# Designing a minibinder against shikimate kinase

The target is shikimate kinase from Pseudomonadota.

Target sequence: MTNSDNAPVLNRHVTLVGLMGVGKTTIGRRLARRLNADFADADEEVERAAGRSVSEIFADFGEAAFRDGERKVIARLLEEPAPMIIGLGGGAFINEETRALIKAQAISVWLKADLEVLVERVSRKPGARPLLAQGDPAEIMARLERERSPIYAQADIVVDTSVGSHEQSADQVLDALAQYQDSYAR

Starting minibinder: MSKEIILNYMLLVFEILVDLSRKELSELLKRVPKRKPETPEEAKEYLEEVKKVAKEVKEEDKKER

In silico complex, binder last:
Amino acid sequence: MTNSDNAPVLNRHVTLVGLMGVGKTTIGRRLARRLNADFADADEEVERAAGRSVSEIFADFGEAAFRDGERKVIARLLEEPAPMIIGLGGGAFINEETRALIKAQAISVWLKADLEVLVERVSRKPGARPLLAQGDPAEIMARLERERSPIYAQADIVVDTSVGSHEQSADQVLDALAQYQDSYAR
Amino acid sequence: MSKEIILNYMLLVFEILVDLSRKELSELLKRVPKRKPETPEEAKEYLEEVKKVAKEVKEEDKKER
């Protein structure tokens, strides 16, 4: 192995999928920096277009409008010059149409973490996540994990982020991307 | 009733803006500052301005390609 940098040269977008609290944005920004690639947080892109937060979009326009806007934003990001690292909201990959676009145009990475870790993280900022607004965070997160994990498992790559810092998680993703791209090139 | 009408116009604005590329959205926002309309008339005015500029930025982007 003559490449001492170990950073792959990507010619496809990378999407980060997973439950809320897993650190998609933080890990995504670190990954993008190491790959010298642009980063977009899909929820932030929707908020920028709406001029309001995700919570406000849900309240003002409803979840269906948010999901439609989310799909459109993701579609447009995938049309940008590759490579881009795209952090997805927790429900984005669940939509079949959105998932089909992602699988056609990007490498998808499921950032997986133990439920207990995720519950603790999301509980630190009450009210920031509309899906948690009316109920026990632990019960809601458990339901979402059960419902969504089979779908997240369709991602190209799975990285367990339960242990270690977000920097260490970014290293794990980088290694997985390098291995994934080597198998396709061969 | 008035609030619902404003929100309906604002939903249409939202639908236009999410359909723009990052470059197109950036350019539109320079020309059309974001607003928080307080009347249906203000909301409609904002929607019409967004429609006009969205068409302009999309046409300009096509010419550059």
């Amino acid at each position: 192995m003559t490449n001492s940098d170990n950073a792959p040269v990507l010619n496809r977008h990378v999407t980060l999928v997973g439950l809320m609290g897993v650190g998609k944005t933080t890990i995504g920004r670190r990954l993008a920096r190491r790959l010298n690639a642009d980063f977009a947080d899909a929820d932030e892109e929707v908020e920028r277009a709406a001029g309001r937060s995700v919570s406000e979009i849900f309240a003002d326009f409803g979840e269906a409008a948010f999901r439609d806007g989310e799909r459109k934003v993701i579609a447009r990001l995938l049309e940008e010059p590759a490579p881009m690292i795209i952090g997805l909201g927790g429900g984005a990959f669940i939509n079949e149409e959105t998932r089909a676009l992602i699988k056609a145009q990007a490498i998808s990475v499921w950032l997986k973490a133990d439920l207990e870790v995720l519950v603790e993280r999301v509980s630190r900022k009450p009210g920031a996540r509309p899906l948690l607004a009316q109920g026990d965070p632990a019960e809601i997160m458990a339901r979402l994990e059960r419902e969504r994990s089979p779908i997240y498992a369709q991602a190209d790559i799975v990285v367990d982020t339960s242990v270690g810092s977000h920097e260490q998680s970014a290293d794990q993703v980088l290694d997985a991307l390098a291995q994934y791209q080597d198998s396709y090139a061969r | 009733m008035s609030k619902e009408i404003i929100l309906n116009y604002m939903l249409l604005v939202f639908e236009i803006l999410v359909d723009l590329s990052r470059k197109e959205l950036s350019e539109l926002l320079k020309r059309v500052p974001k607003r928080k309309p307080e009347t249906p008339e203000e909301a409609k005015e904002y929607l019409e301005e967004v429609k006009k500029v969205a068409k302009e930025v999309k046409e300009e982007d096509k010419k550059e390609r």

All structures and binding effects described here were computed, not measured.

## 1. L11V and R22K

Binder Leu11 rested on target Phe61, while binder Arg22 formed salt bridges with target Asp38 and Glu45 and lay against Leu77. The double mutation was predicted to weaken binding greatly, so the starting sequence remained the working design. Val11 still reached Phe61, but Lys22 lost the salt bridges. Positive charge alone was apparently insufficient without arginine's broad guanidinium group, although L11V may have contributed.

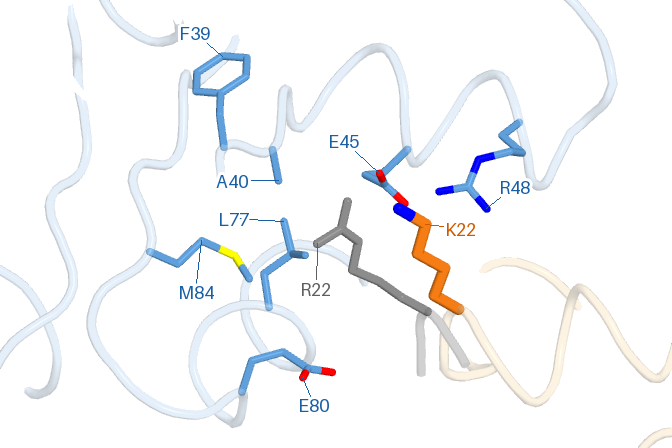
R22K near target Glu45, Arg48 and Leu77, with the old side chain gray, the new one orange and target residues blue. These views use one predicted model apiece and draw its polar contacts as dashes; the discussion ignores those that don't recur across predictions.

## 2. M10Y and L11F

Binder Met10 and Leu11 both leaned on target Phe61. With aromatic rings at both positions, the modelled interface deteriorated, and the mutant was discarded. Both rings touched Phe61, Tyr10 also reaching target Arg52 and Phe11 target Ala65. These added contacts did not explain the loss.

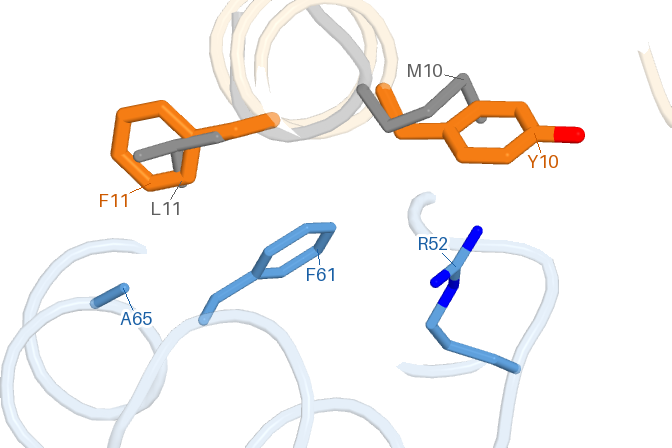
M10Y and L11F beside target Arg52, Phe61 and Ala65.

## 3. L29M

Leu29, on the binder's second helix, lay against target Arg48. Methionine left predicted binding essentially unchanged and was not adopted. It covered the same arginine, suggesting that either greasy side chain sufficed, although binder Ser26 lost its hydrogen bond there.

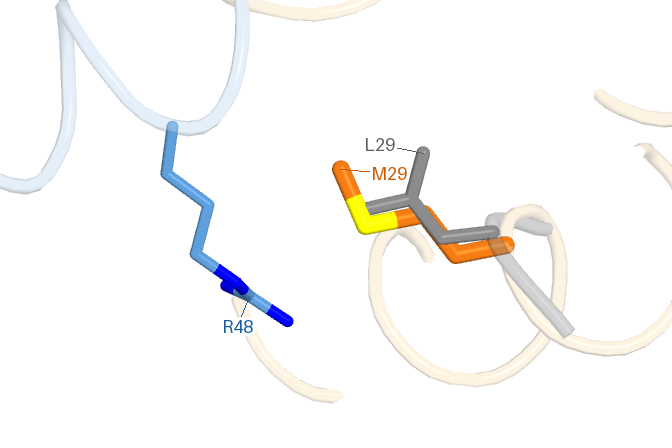
L29M beside target Arg48.

## 4. M10E

Met10, on the binder's first helix, touched target Phe61. Glutamate was predicted to strengthen binding, and this mutant became the working design. Glu10 kept the Phe61 contact and added a salt bridge to target Arg52. Its methylene groups probably supplied the packing while its carboxylate complemented the neighboring charge.

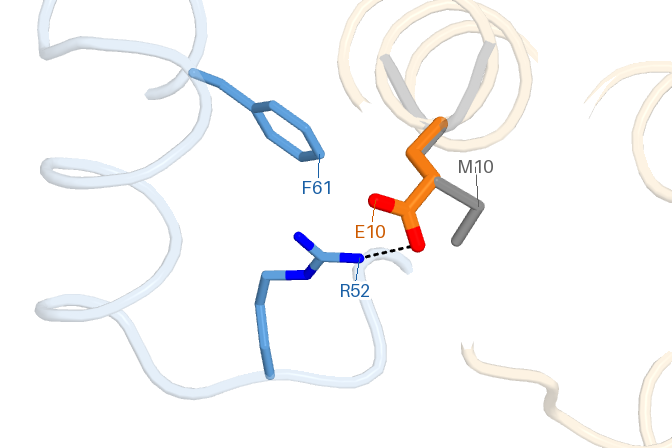
M10E with target Arg52 and Phe61.

## 5. F14E and L17Y

Binder Phe14 nestled among target Val46, Ala49, Ala50, Phe61 and Gly69, and binder Leu17 touched Ala49. The pair of mutations brought a large predicted loss and was rejected. No reliable binding arrangement emerged. Placing a carboxylate in a nonpolar hollow was the likeliest cause, but the tyrosine was not tested separately.

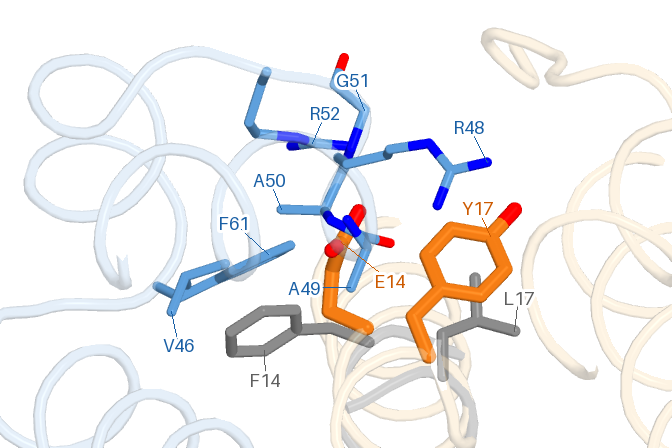
F14E and L17Y, superimposed on the earlier design's pose, near target Val46, Ala49, Ala50 and Phe61.

## 6. L7N and R22V

Binder Leu7 contacted target Asp60, while binder Arg22 paired with target Glu45 and lay along Leu77. These mutations were predicted to diminish binding and were dropped. Both replacements only grazed the target. Short, uncharged valine could not form the salt bridge, which plausibly accounted for part of the loss.

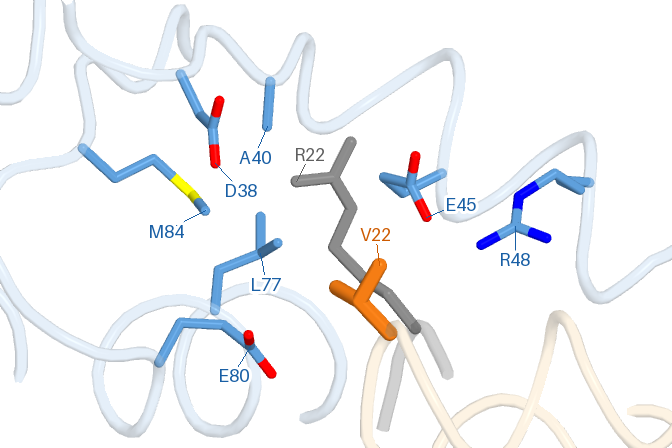
R22V near target Asp38, Glu45 and Leu77.

## 7. K34H

Lys34, in a binder loop, sat against target Gly51. The modelled interface improved with histidine, which joined Glu10 in the working design. His34 retained that contact and hydrogen-bonded to the backbone of target Arg48 and Gly51. The compact ring may have presented its polar atoms more steadily than flexible lysine.

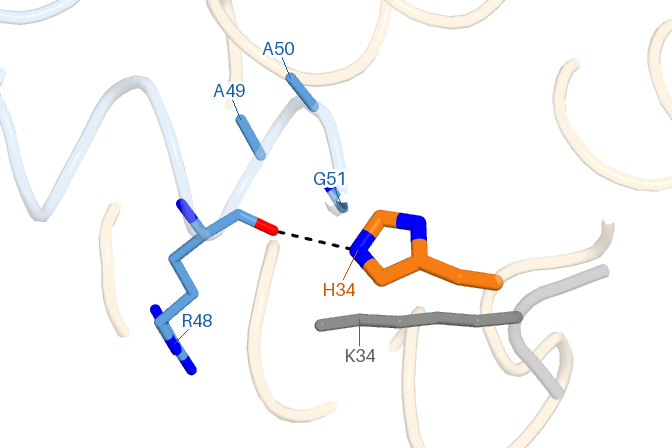
K34H alongside target Arg48, Ala49, Ala50 and Gly51.

## 8. L7R and L17K

Binder Leu7 touched target Asp60, and binder Leu17 touched target Ala49. Introducing positive charges at both made little predicted difference, so the leucines stayed. Arg7 hydrogen-bonded to the Asp60 backbone, and Lys17 still lay on Ala49. Long side chains could presumably maintain contact here while leaving their charges exposed.

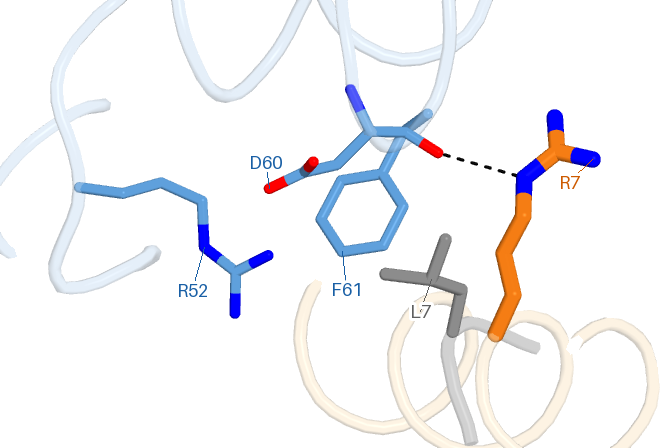
L7R near target Arg52, Asp60 and Phe61.

## 9. L25F

Leu25, on the binder's second helix, covered target Arg48 and Ala49. Predicted binding held steady with phenylalanine, and leucine was retained. The ring additionally reached target Arg76, but hydrogen bonds from binder Ser26 and His34 were lost, perhaps offsetting any benefit.

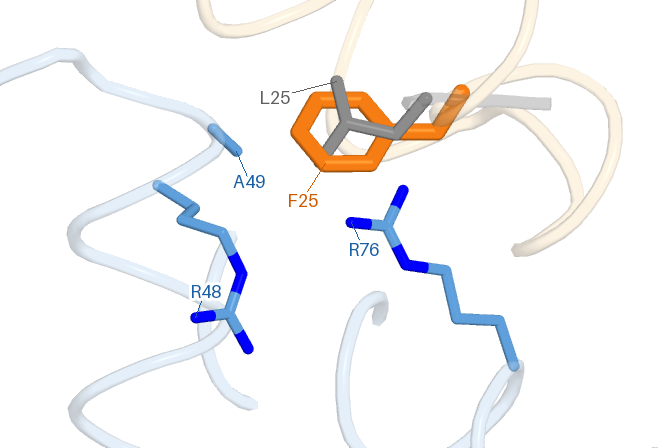
L25F among target Arg48, Ala49 and Arg76.

## 10. S21Q

Ser21, in the turn between the binder's first two helices, only brushed target Glu80. Glutamine produced no clear predicted change and was not kept. It hydrogen-bonded to target Glu79, but such a peripheral bond may merely have replaced one to water.

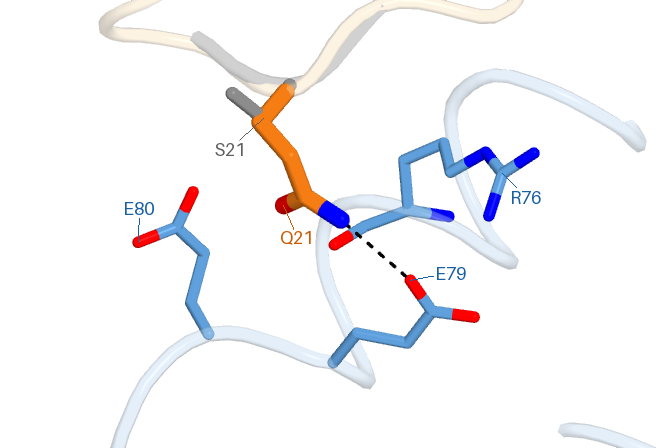
S21Q near target Arg76, Glu79 and Glu80.

## 11. V18A and L28H

Binder Val18 pressed against target Gly69, Lys72 and Val73, whereas binder Leu28 had no persistent target contact. Together the mutations were predicted to boost binding, and both entered the working design. Ala18 touched only Lys72, and His28 remained away from the target. Binder Phe14 gained contact with target Ala49, and binder Arg22 with the target Arg48 backbone, although binder Glu15 approached the like-charged target Asp68. A smaller residue 18 may have let the helix settle, but neither mutation could be credited alone.

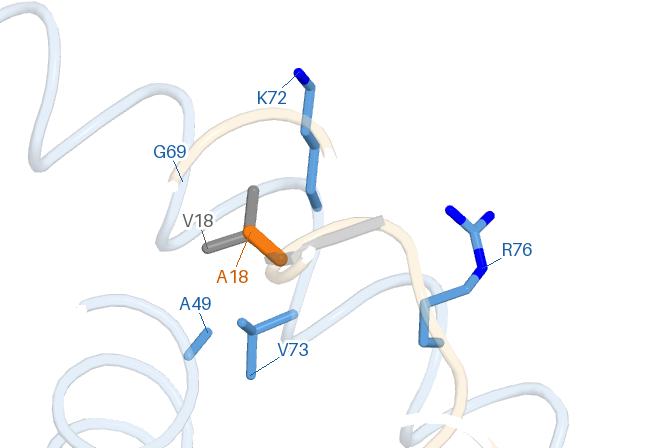
V18A facing target Gly69, Lys72 and Val73.

## 12. L11M

Binder Leu11 still rested on target Phe61. The modelled interface was about as good with methionine, which was not carried forward. Met11 also reached target Ala65, and binder Glu15 no longer crowded target Asp68, yet neither change mattered appreciably. The site seemed to accept either flexible hydrophobic residue.

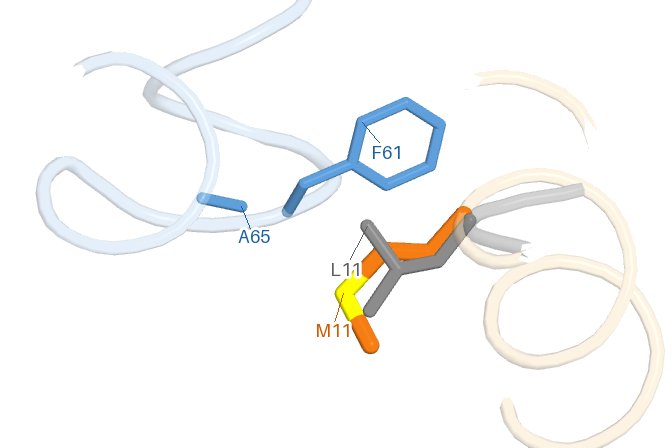
L11M with target Phe61 and Ala65.

## 13. L20F and R22Y

Binder Leu20 skimmed target Arg76. Binder Arg22 formed salt bridges with target Asp38 and Glu45, hydrogen bonds involving Phe39 and Arg48, and contact with Leu77. The modelled interface deteriorated sharply, and the mutant was set aside. Tyr22 lay against Glu45, Leu77 and Glu80 without those polar links. Phe20 made a backbone hydrogen bond to Arg76, but binder Asp19 lost its salt bridge there. The missing charge pairs probably outweighed the new contacts.

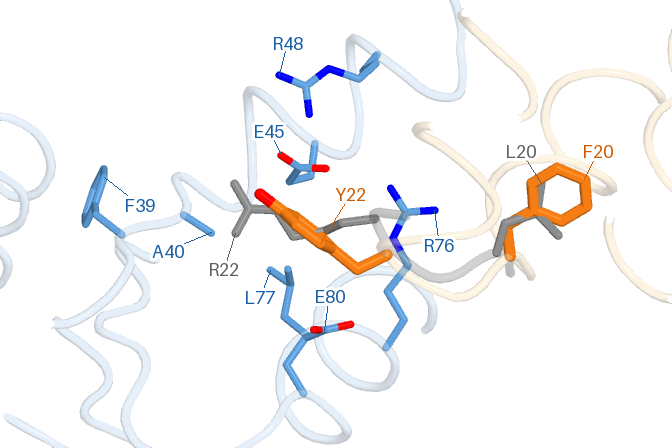
L20F and R22Y near target Glu45, Arg76, Leu77 and Glu80.

## 14. E10I and L25Q

Binder Glu10 paired with target Arg52 and touched Phe61, while binder Leu25 covered target Arg48 and Ala49. The result was a predicted loss, and neither mutation was kept. Ile10 preserved only the Phe61 contact, and Gln25 traded packing on Arg48 for a hydrogen bond. Losing the salt bridge probably hurt, though glutamine's share was unresolved.

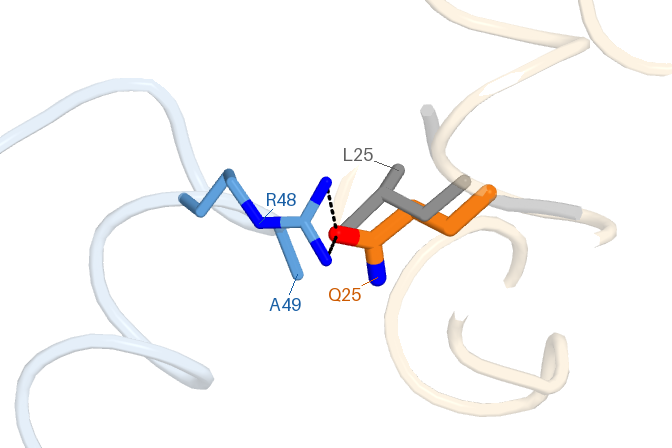
L25Q beside target Arg48 and Ala49.

## 15. L25W

Binder Leu25 again started against target Arg48 and Ala49. Tryptophan was predicted to diminish binding severely and was rejected. It touched only Arg48, binder Arg22 shifted toward target Glu80 and Met84, and binder Asp19 lost its salt bridge to target Arg76. Since phenylalanine had been tolerated, the larger indole probably exceeded the available space.

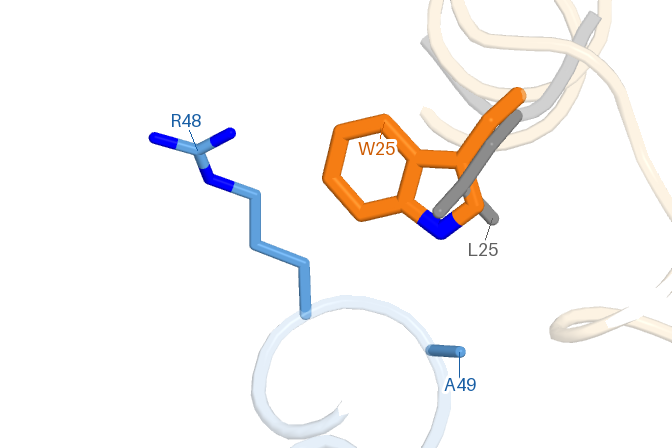
L25W next to target Arg48 and Ala49.

## What the predictions favor

The best design, mutant 11, carried M10E, V18A, L28H and K34H, and its confidently modelled interface was greatly improved over the start.

Final sequence: MSKEIILNYELLVFEILADLSRKELSEHLKRVPHRKPETPEEAKEYLEEVKKVAKEVKEEDKKER

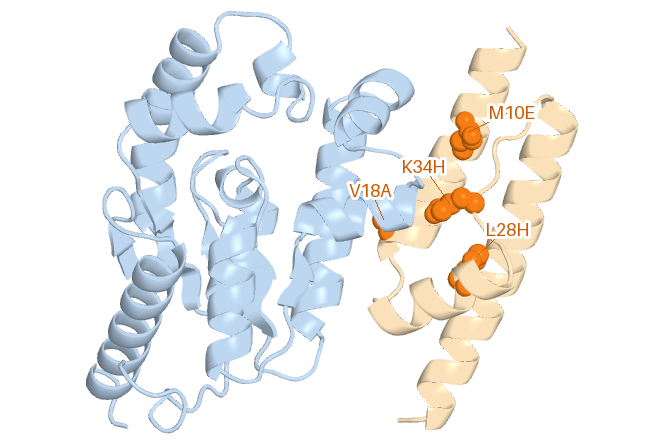
The final complex, with the target pale blue, the binder pale orange and side chains differing from the start as orange spheres.

The predictions favored a binder with Phe14 in the nonpolar hollow by target Val46 and Phe61, and Arg22 paired with target Asp38 and Glu45, although neither was mutated alone. Around these, they favored Glu10 opposite target Arg52, His34 against the backbone near target Gly51, and leucine or phenylalanine at binder position 25 over target Arg48 and Ala49. Binder Asp19 supplied a salt bridge to target Arg76, and the small Ala18 was favored in combination with His28.

Binder positions 11 and 29 accepted leucine or methionine, while 7, 17 and 21 tolerated the polar residues of mutants 8 and 10. The predictions argued against replacing Arg22, burying charge at 14, pairing aromatics at 10 and 11, or putting tryptophan at 25. Extra contacts alone did not guarantee a predicted gain.